# Reshaping a nanobody against a DUF2922 protein

The target was a DUF2922 domain-containing protein from Secundilactobacillus.

Target sequence: MKNEEKTVLQLRFKGTDDKVHTFSFPKAAAGLTTEIIADAMNAIATLGLFDRKGVTLYVSAVSGAYVKTTTQELYTV

Starting nanobody, numbered sequentially along the chain: DVQLVESGGGLVQPGGSLRLSCAASGFTLSTNLMGWFRQAPGKEREFIGAIIWSLGLLFYAVSVKGRFTISRDNSKNTLYLQMNSLRPEDTAVYYCAAGRKVYGLEERYYAYWGQGTLVTVSS

Structure prediction before any mutation:
């Protein structure tokens, strides 16, 4: 029986559409400090990453979190 | 102080492959920007690609996209450049560079530079 555990860094921003957008970084380093996460969020905003079709997706930072997902496989064919 | 040491350069035939390494050492490793640049004889230094270290987020110059791959090994504080389908115009000295904070990807945002490693692509 196989258990799998996956952790990703999720960063949340409010865009110019007044909606919250979540971006996942599965290859993010573990154990990042608040200062490093703030720099990463600022880099995303400053570089205009992930903007699309007249919506700036990174107007303001909302939150950053590591999200762990555990999958338990109970049956495999 | 951050120290960067490139290795893996050499002579390769057109169509060949090389993998460059950049070993980083020095401080607490709070460096969040690392990148690869190259300089061919008589030309200005050219951006190849970069990583935002904390996010694992990669950027590539159009000239190398699809042929070059950047990767990292966090346990060794090492940045890699896998170069495939090499062409004579890829001949250059390749430099690893790093910055503490990500203000941009342009050359001026990198405070630390390696000595470079020569890659020659020739028949």
């Amino acid at each position: 029986m196989k258990n799998e555990e996956k952790t990703v860094l999720q960063l949340r921003f409010k865009g110019t559409d007044d909606k919250v957008h979540t971006f996942s970084f599965p290859k993010a380093a573990a154990g990042l400090t608040t200062e490093i996460i703030a720099d990463a969020m600022n880099a995303i905003a400053t570089l205009g990453l992930f903007d699309r079709k007249g919506v700036t997706l990174y107007v303001s930072a909302v939150s950053g979190a590591y999200v762990k997902t555990t999958t338990q496989e109970l049956y495999t064919v | 102080d951050v120290q960067l040491v490139e290795s893996g350069g050499g002579l390769v035939q057109p169509g060949g492959s090389l993998r460059l390494s950049c070993a980083a050492s020095g401080f607490t490793l709070s460096t969040n920007l690392m990148g690869w640049f190259r300089q061919a004889p008589g030309k200005e230094r050219e951006f190849i690609g970069a990583i935002i270290w904390s996010l694992g987020l990669l950027f590539y110059a159009v000239s190398v996209k699809g042929r070059f791959t950047i990767s990292r090994d966090n346990s060794k504080n090492t940045l890699y450049l896998q170069m495939n389908s090499l062409r004579p115009e890829d001949t250059a000295v390749y430099y690893c560079a790093a910055g503490r904070k990500v203000y941009g990807l342009e050359e001026r945002y990198y405070a630390y530079w390696g000595q470079g490693t020569l890659v020659t692509v020739s028949s």

All structures and outcomes described here came from computation, and none was measured in an experiment.

## Step 1: Ser54→Arg

Ser54, in the binder's CDR2 loop, lay against target Leu32 and shared a backbone-to-backbone hydrogen bond with target Ala29. So here was the deal with the Ser54→Arg variant: it was predicted to bind far worse than the starting design, which remained the template.

The variant could not be placed reliably on the target. With the backbones so close, there may have been no room for a long, charged side chain.

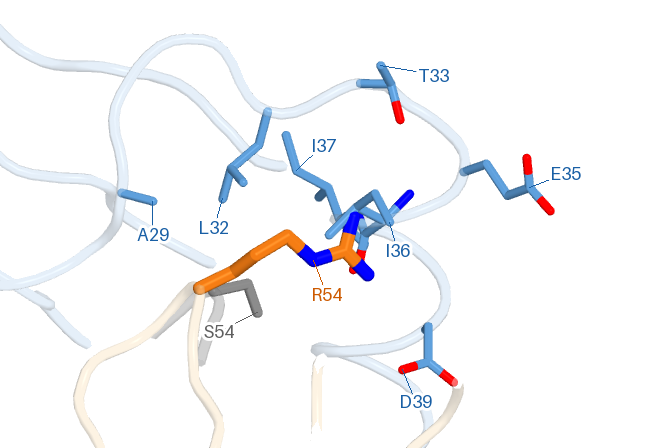
Ser54→Arg laid onto the earlier pose near target Ala29, Leu32 and Ile36, with the old side chain gray, the new one orange and target residues blue. Throughout, dashed lines are the polar contacts of just the one model drawn; a bond that most other predictions lack is treated as absent in the text.

## Step 2: Ser54→Leu/Val102→Tyr

This step put leucine in place of Ser54, beside target Leu32, and tyrosine in place of CDR3's Val102, which rested on target Ala43. The variant was one to drop, with far worse predicted binding.

No dependable binding geometry emerged. Both mutations added bulk at the interface, so crowding was plausible at either site.

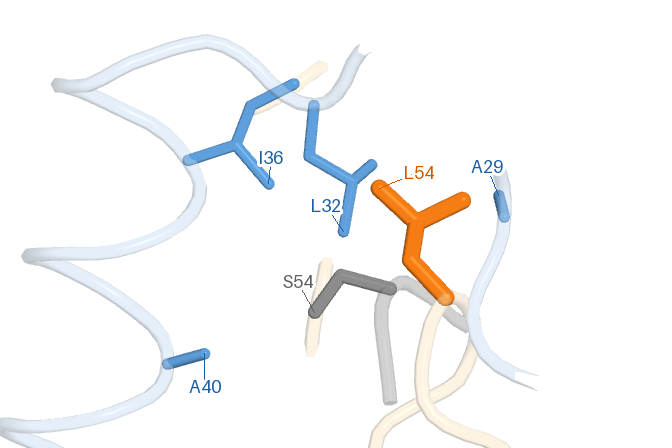
Ser54→Leu with target Ala29, Leu32, Ile36 and Ala40.

## Step 3: Asn32→Leu

The binder's Asn32, in CDR1, made a hydrogen bond to target Asp39. For the Asn32→Leu variant, predicted binding improved greatly, and it became the template.

The leucine itself held no consistent contact with the target, and binder Lys101 stopped leaning on Asp39. The gains appeared in CDR2, where Leu55 reached target Leu11 and Leu57 settled against target Phe23 and Phe25. Giving up the polar contact may have let the nanobody seat its CDR2 leucines more fully on this hydrophobic surface.

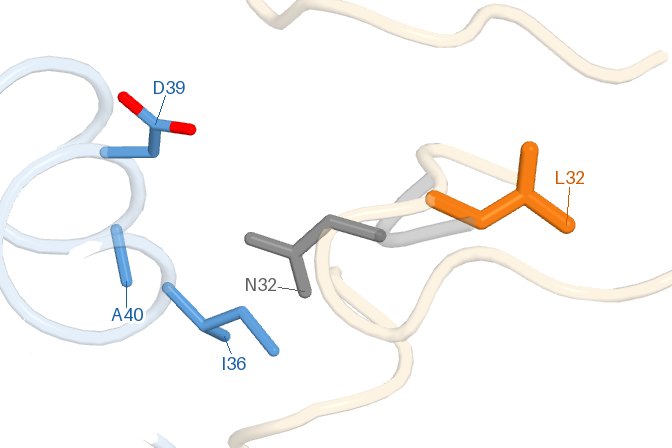
Asn32→Leu with target Ile36, Asp39 and Ala40.

## Step 4: Leu57→Val/Tyr103→Asn

Binder Leu57 nestled among target Phe23, Phe25, Ile44 and Phe50, while Tyr103 in CDR3 only grazed target Thr46. Carrying Leu57→Val/Tyr103→Asn, the binder formed a modelled interaction far weaker than the template's.

Its position on the target became uncertain. Valine is shorter than leucine and may have fallen short of the aromatic rings, although the mutation at 103 could also have contributed.

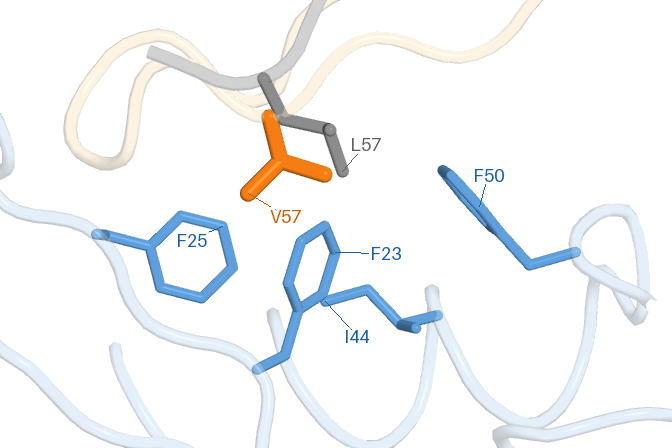
Leu57→Val with target Phe23, Phe25, Ile44 and Phe50.

## Step 5: Leu55→Phe/Leu57→Val/Tyr103→Leu

Binder Leu55 contacted target Leu11, Phe25, Ala40 and Ile44, Leu57 covered the neighboring aromatic patch, and Tyr103 brushed target Thr46. Under these mutations, predicted affinity went down sharply, and the template stayed.

There was no trustworthy complex to inspect. Enlarging one leucine and shortening the other kept CDR2 hydrophobic but altered its contour, which suggested that shape mattered as well as greasiness.

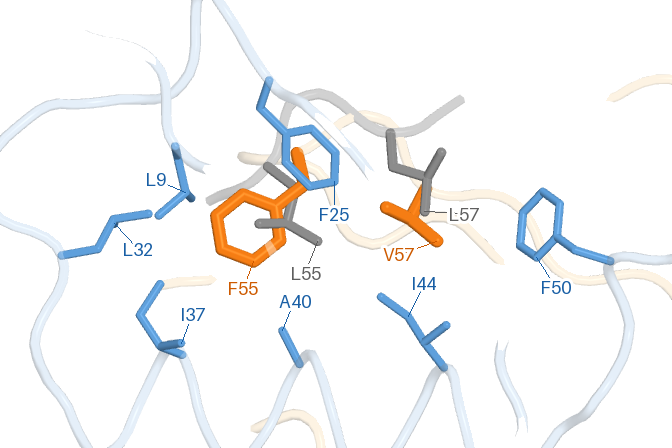
Leu55→Phe/Leu57→Val with target residues including Phe25, Ala40, Ile44 and Phe50.

## Step 6: Ser30→Leu/Ser54→Trp/Val102→Phe

Ser30 in CDR1 skimmed target Ile36, Ser54 sat against target Ala29 and Leu32, and Val102 lay on target Ala43 and Leu47. Here was the deal with this variant: it was expected to bind far worse than the template.

The prediction gave no clear arrangement of the two proteins. As in step 2, positions 54 and 102 had both grown considerably, so crowding was again a reasonable guess, with no single mutation identifiable as the cause.

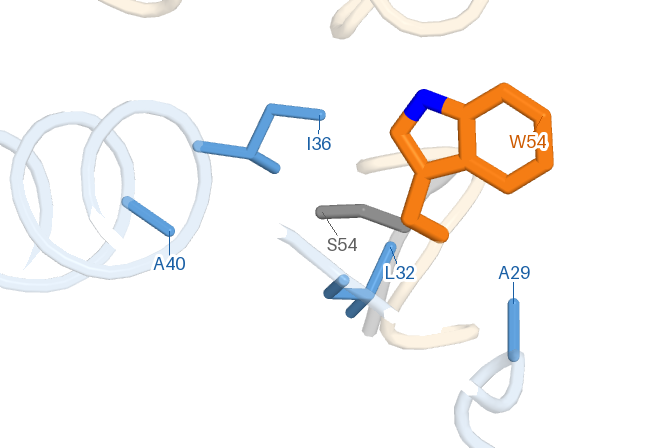
Ser54→Trp with target Ala29, Leu32, Ile36 and Ala40.

## Step 7: Leu32→Met/Leu55→Ile/Tyr110→Phe

Neither the binder's Leu32 nor its CDR3 residue Tyr110 had a lasting target contact, whereas Leu55 sat among target Leu11, Phe25, Ala40 and Ile44. The variant was a drop, computed to bind far worse.

It could not be positioned with any certainty, so contacts offered no explanation. Each swap looked conservative, but their separate effects could not be untangled.

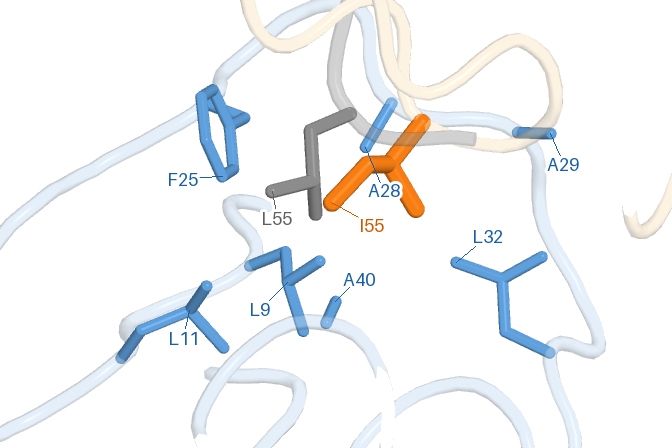
Leu55→Ile with target residues including Leu9, Leu11, Phe25 and Ala40.

## Step 8: Tyr103→Val

Binder Tyr103, with its glancing contact to target Thr46, was now changed alone. For the Tyr103→Val variant, predicted binding persisted about unchanged, and the template kept its tyrosine.

Valine lightly touched target Thr46 and Leu47, and the aromatic ring appeared dispensable. That pointed suspicion toward the CDR2 mutations in steps 4 and 5, though those steps had put different residues at 103.

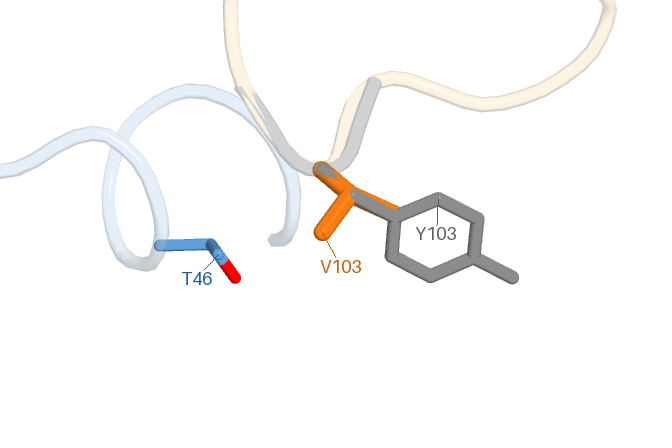
Tyr103→Val with target Thr46.

## Step 9: Thr31→Arg/Tyr103→Ser

Thr31 in CDR1 had no regular partner on the target, and Tyr103 lay at the edge of target Thr46. Carrying Thr31→Arg/Tyr103→Ser, the binder formed a predicted interaction much weaker than the template's.

Arg31 found no partner either, and Ser103 just reached target Thr46 and Leu47, much as valine had. These contacts did not explain so large a loss.

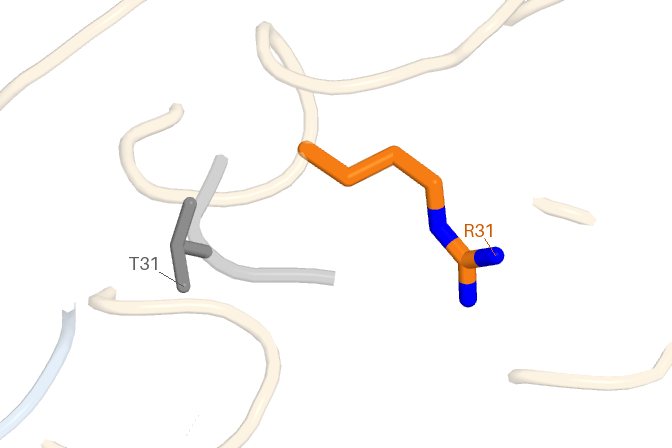
Thr31→Arg, with the old binder laid onto the new pose and no target residue close enough to be drawn.

## Step 10: Thr31→Trp/Phe59→Met

Binder Thr31 made no sustained contact, while Phe59 in CDR2 spread across target Leu47, Leu49 and Phe50. Under Thr31→Trp/Phe59→Met, computed affinity went down, and neither mutation was kept.

Trp31 did not engage the target. Met59 retained target Leu47 and Leu49 but lost Phe50. A flexible chain probably covered this patch less well than a broad ring, although the tryptophan may have carried its own cost.

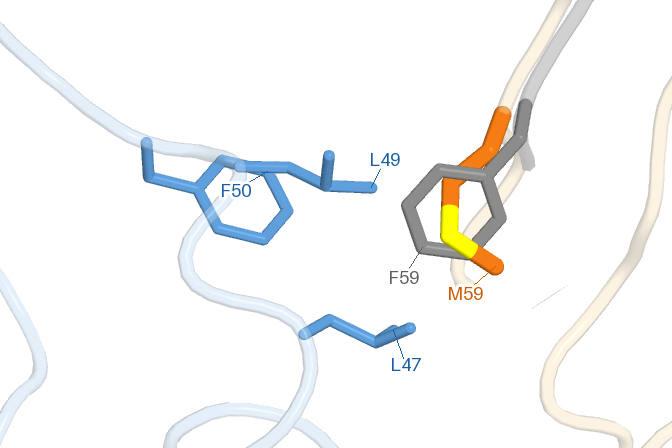
Phe59→Met with target Leu47, Leu49 and Phe50.

## Step 11: Ser54→Val/Leu55→Ile

In CDR2, Ser54 touched target Leu32 and hydrogen-bonded through its backbone to Ala29, while Leu55 met target Leu11, Phe25, Ala40 and Ile44. So here was the deal with Ser54→Val/Leu55→Ile: it was predicted to bind better, and it became the template.

Val54 preserved serine's contacts and added target Ile36. Ile55 lost target Leu11 but held the rest. The contacts hinted that valine supplied the gain, being nonpolar enough to suit Ile36 and compact enough to spare the backbone bond, but neither mutation was tested alone. Isoleucine at 55, also present in step 7, was evidently tolerable in this setting.

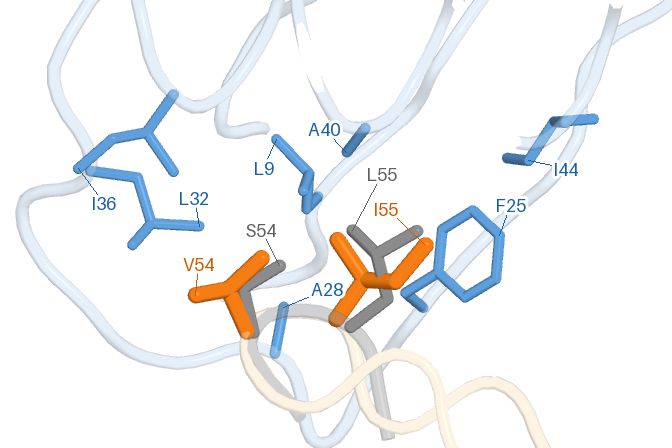
Ser54→Val/Leu55→Ile with target residues including Phe25, Leu32, Ile36, Ala40 and Ile44.

## Step 12: Tyr103→Ala/Glu106→Leu

Both mutations fell in CDR3, where Tyr103 grazed target Thr46 and Glu106 had no persistent contact. The variant was one to drop, with predicted binding worse than the new template's.

Ala103 brushed target Thr46 and Leu47, and Leu106 stayed unengaged. Elsewhere, a salt bridge that the template made between binder Lys101 and target Asp39 disappeared. The mutations may have shifted the loop enough to separate those charges.

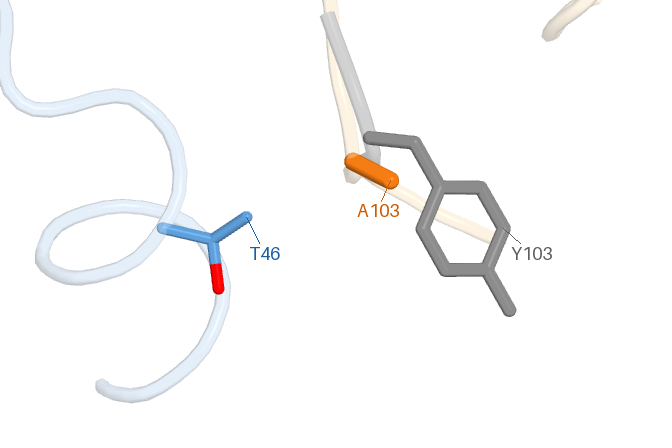
Tyr103→Ala with target Thr46.

## Step 13: Leu29→Ile/Ile55→Tyr

The binder's Leu29, in CDR1, leaned on target Ile36, and Ile55 lay against target Phe25, Ala40 and Ile44. For this variant, modelled binding deteriorated severely, and the template stood.

No convincing bound structure was found. Tyrosine would have brought a large ring and a polar hydroxyl into a nonpolar site, making it the likelier culprit, though the change at 29 could not be cleared.

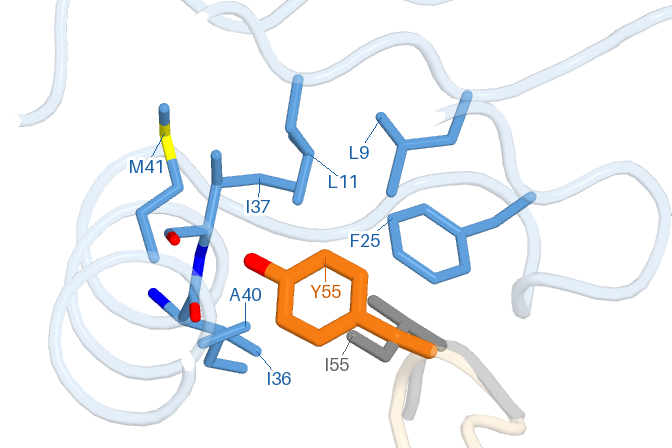
Ile55→Tyr laid onto the earlier pose, with target residues including Leu9, Leu11, Phe25 and Ala40.

## Step 14: Ile52→Val/Ile55→Val/Lys101→Val

In CDR2, Ile52 skimmed target Ala43, Ile44 and Leu47, and Ile55 contacted target Phe25, Ala40 and Ile44. CDR3's Lys101 formed the salt bridge to target Asp39. Carrying valine at all three positions, the binder formed a computed interaction far weaker than the template's.

Val52 and Val101 had no stable hold on the target, and Val55 kept only Phe25. The shorter side chains apparently no longer reached the target's helix, costing both hydrophobic packing and a charge pair.

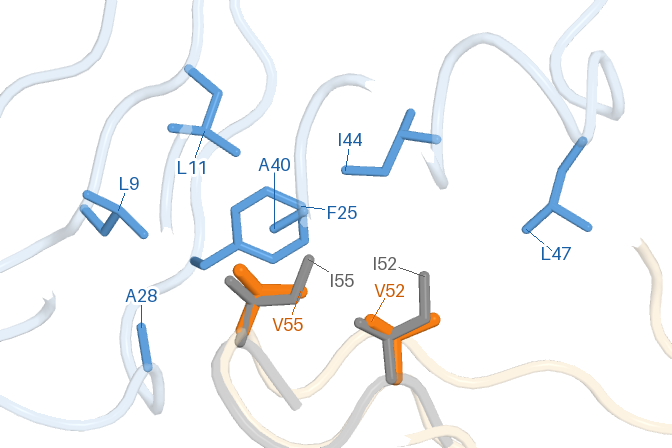
Ile52→Val/Ile55→Val with target residues including Phe25, Ala40, Ile44 and Leu47.

## Step 15: Leu29→Phe/Ile55→Leu/Gly99→Ala

Binder Leu29 rested on target Ile36, Ile55 met target Phe25, Ala40 and Ile44, and Gly99 in CDR3 had no consistent contact. Under these mutations, predicted affinity went up, and all three entered the template.

Phe29 lay against target Ala29 and Leu32 in place of Ile36, and the restored Leu55 regained target Leu11. Leucine branches farther from the backbone than isoleucine, which may have suited that reach. Ala99 remained unengaged but could have stiffened its loop. The credit belonged to the combination.

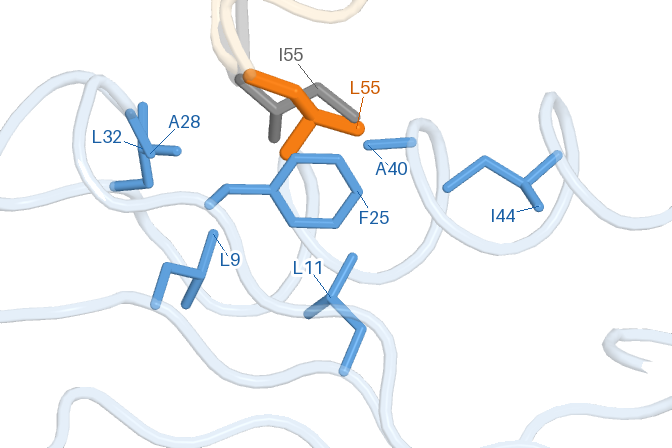
Ile55→Leu with target residues including Leu11, Phe25, Ala40 and Ile44.

## Step 16: Val54→Met/Leu55→Tyr/Phe59→Met

All three sites were in CDR2: Val54 by target Ala29, Leu32 and Ile36, Leu55 in the site around target Phe25, and Phe59 on target Leu47, Leu49 and Phe50. Here was the deal with this variant: it was predicted to bind far worse, and was set aside.

Its placement on the target was unresolved. The result echoed earlier losses involving larger residues at 54, tyrosine at 55 and methionine at 59, so several poor fits may have added up.

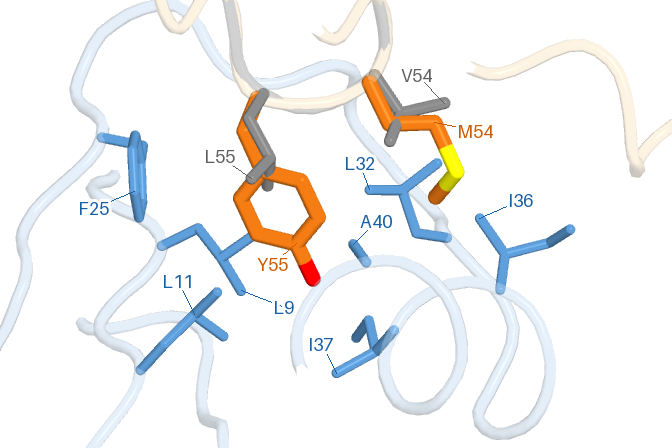
Val54→Met/Leu55→Tyr laid onto the earlier pose, with target residues including Leu11, Phe25, Leu32 and Ile36.

## Step 17: Phe29→Gln

The binder's Phe29 pressed against target Ala29 and Leu32. The Phe29→Gln variant brought no real gain or loss in predicted binding, so the template kept phenylalanine.

Gln29 made faint contacts with target Ala29, Ala30, Leu32 and Ile36. Since a polar side chain did about as well, the ring was probably not essential to the gain in step 15.

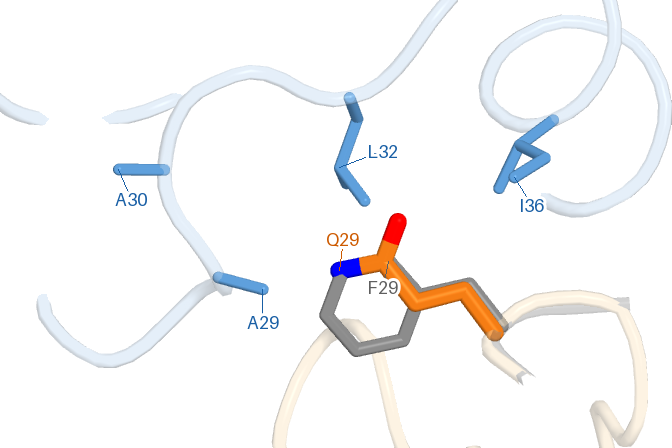
Phe29→Gln with target Ala29, Ala30, Leu32 and Ile36.

## The resulting design

The best design was the template from step 15, with a confidently modelled interface and far better predicted binding than the start. It differed from the starting nanobody by Leu29→Phe/Asn32→Leu/Ser54→Val/Gly99→Ala.

Final sequence: DVQLVESGGGLVQPGGSLRLSCAASGFTFSTLLMGWFRQAPGKEREFIGAIIWVLGLLFYAVSVKGRFTISRDNSKNTLYLQMNSLRPEDTAVYYCAAARKVYGLEERYYAYWGQGTLVTVSS

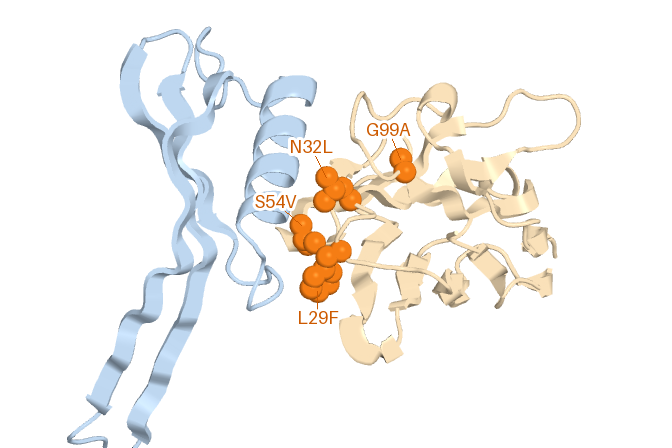
The whole final complex, with the target pale blue, the binder pale orange and the side chains that differ from the start as orange spheres.

## What this target wants from a binder

The predictions favored a closely fitted hydrophobic CDR2. Leu55 reached target Leu11, Phe25, Ala40 and Ile44, Leu57 met target Phe23, Phe25, Ile44 and Phe50, and the ring of Phe59 covered target Leu47, Leu49 and Phe50. At 54, a compact valine contacted target Leu32 and Ile36 while keeping the backbone hydrogen bond to Ala29.

Around that core, binder Val102 lay on target Ala43 and Leu47, binder Leu105 also met Leu47, and framework Arg72 hydrogen-bonded to the backbone of target Lys27. The clearest single preference was for leucine over asparagine at binder position 32, which in the final model rested against target Asp39. Binder positions 29 and 103 were less demanding, accepting glutamine and valine respectively.

The predictions disfavored long or bulky residues at 54, aromatics at 55 or 102, shortening 55 or 57 to valine, and losing the ring at 59. Apart from arginine at 54, those warnings came from combined mutations and were correspondingly less certain. Overall, the models favored nonpolar side chains sized to their sites over simply adding hydrophobic bulk.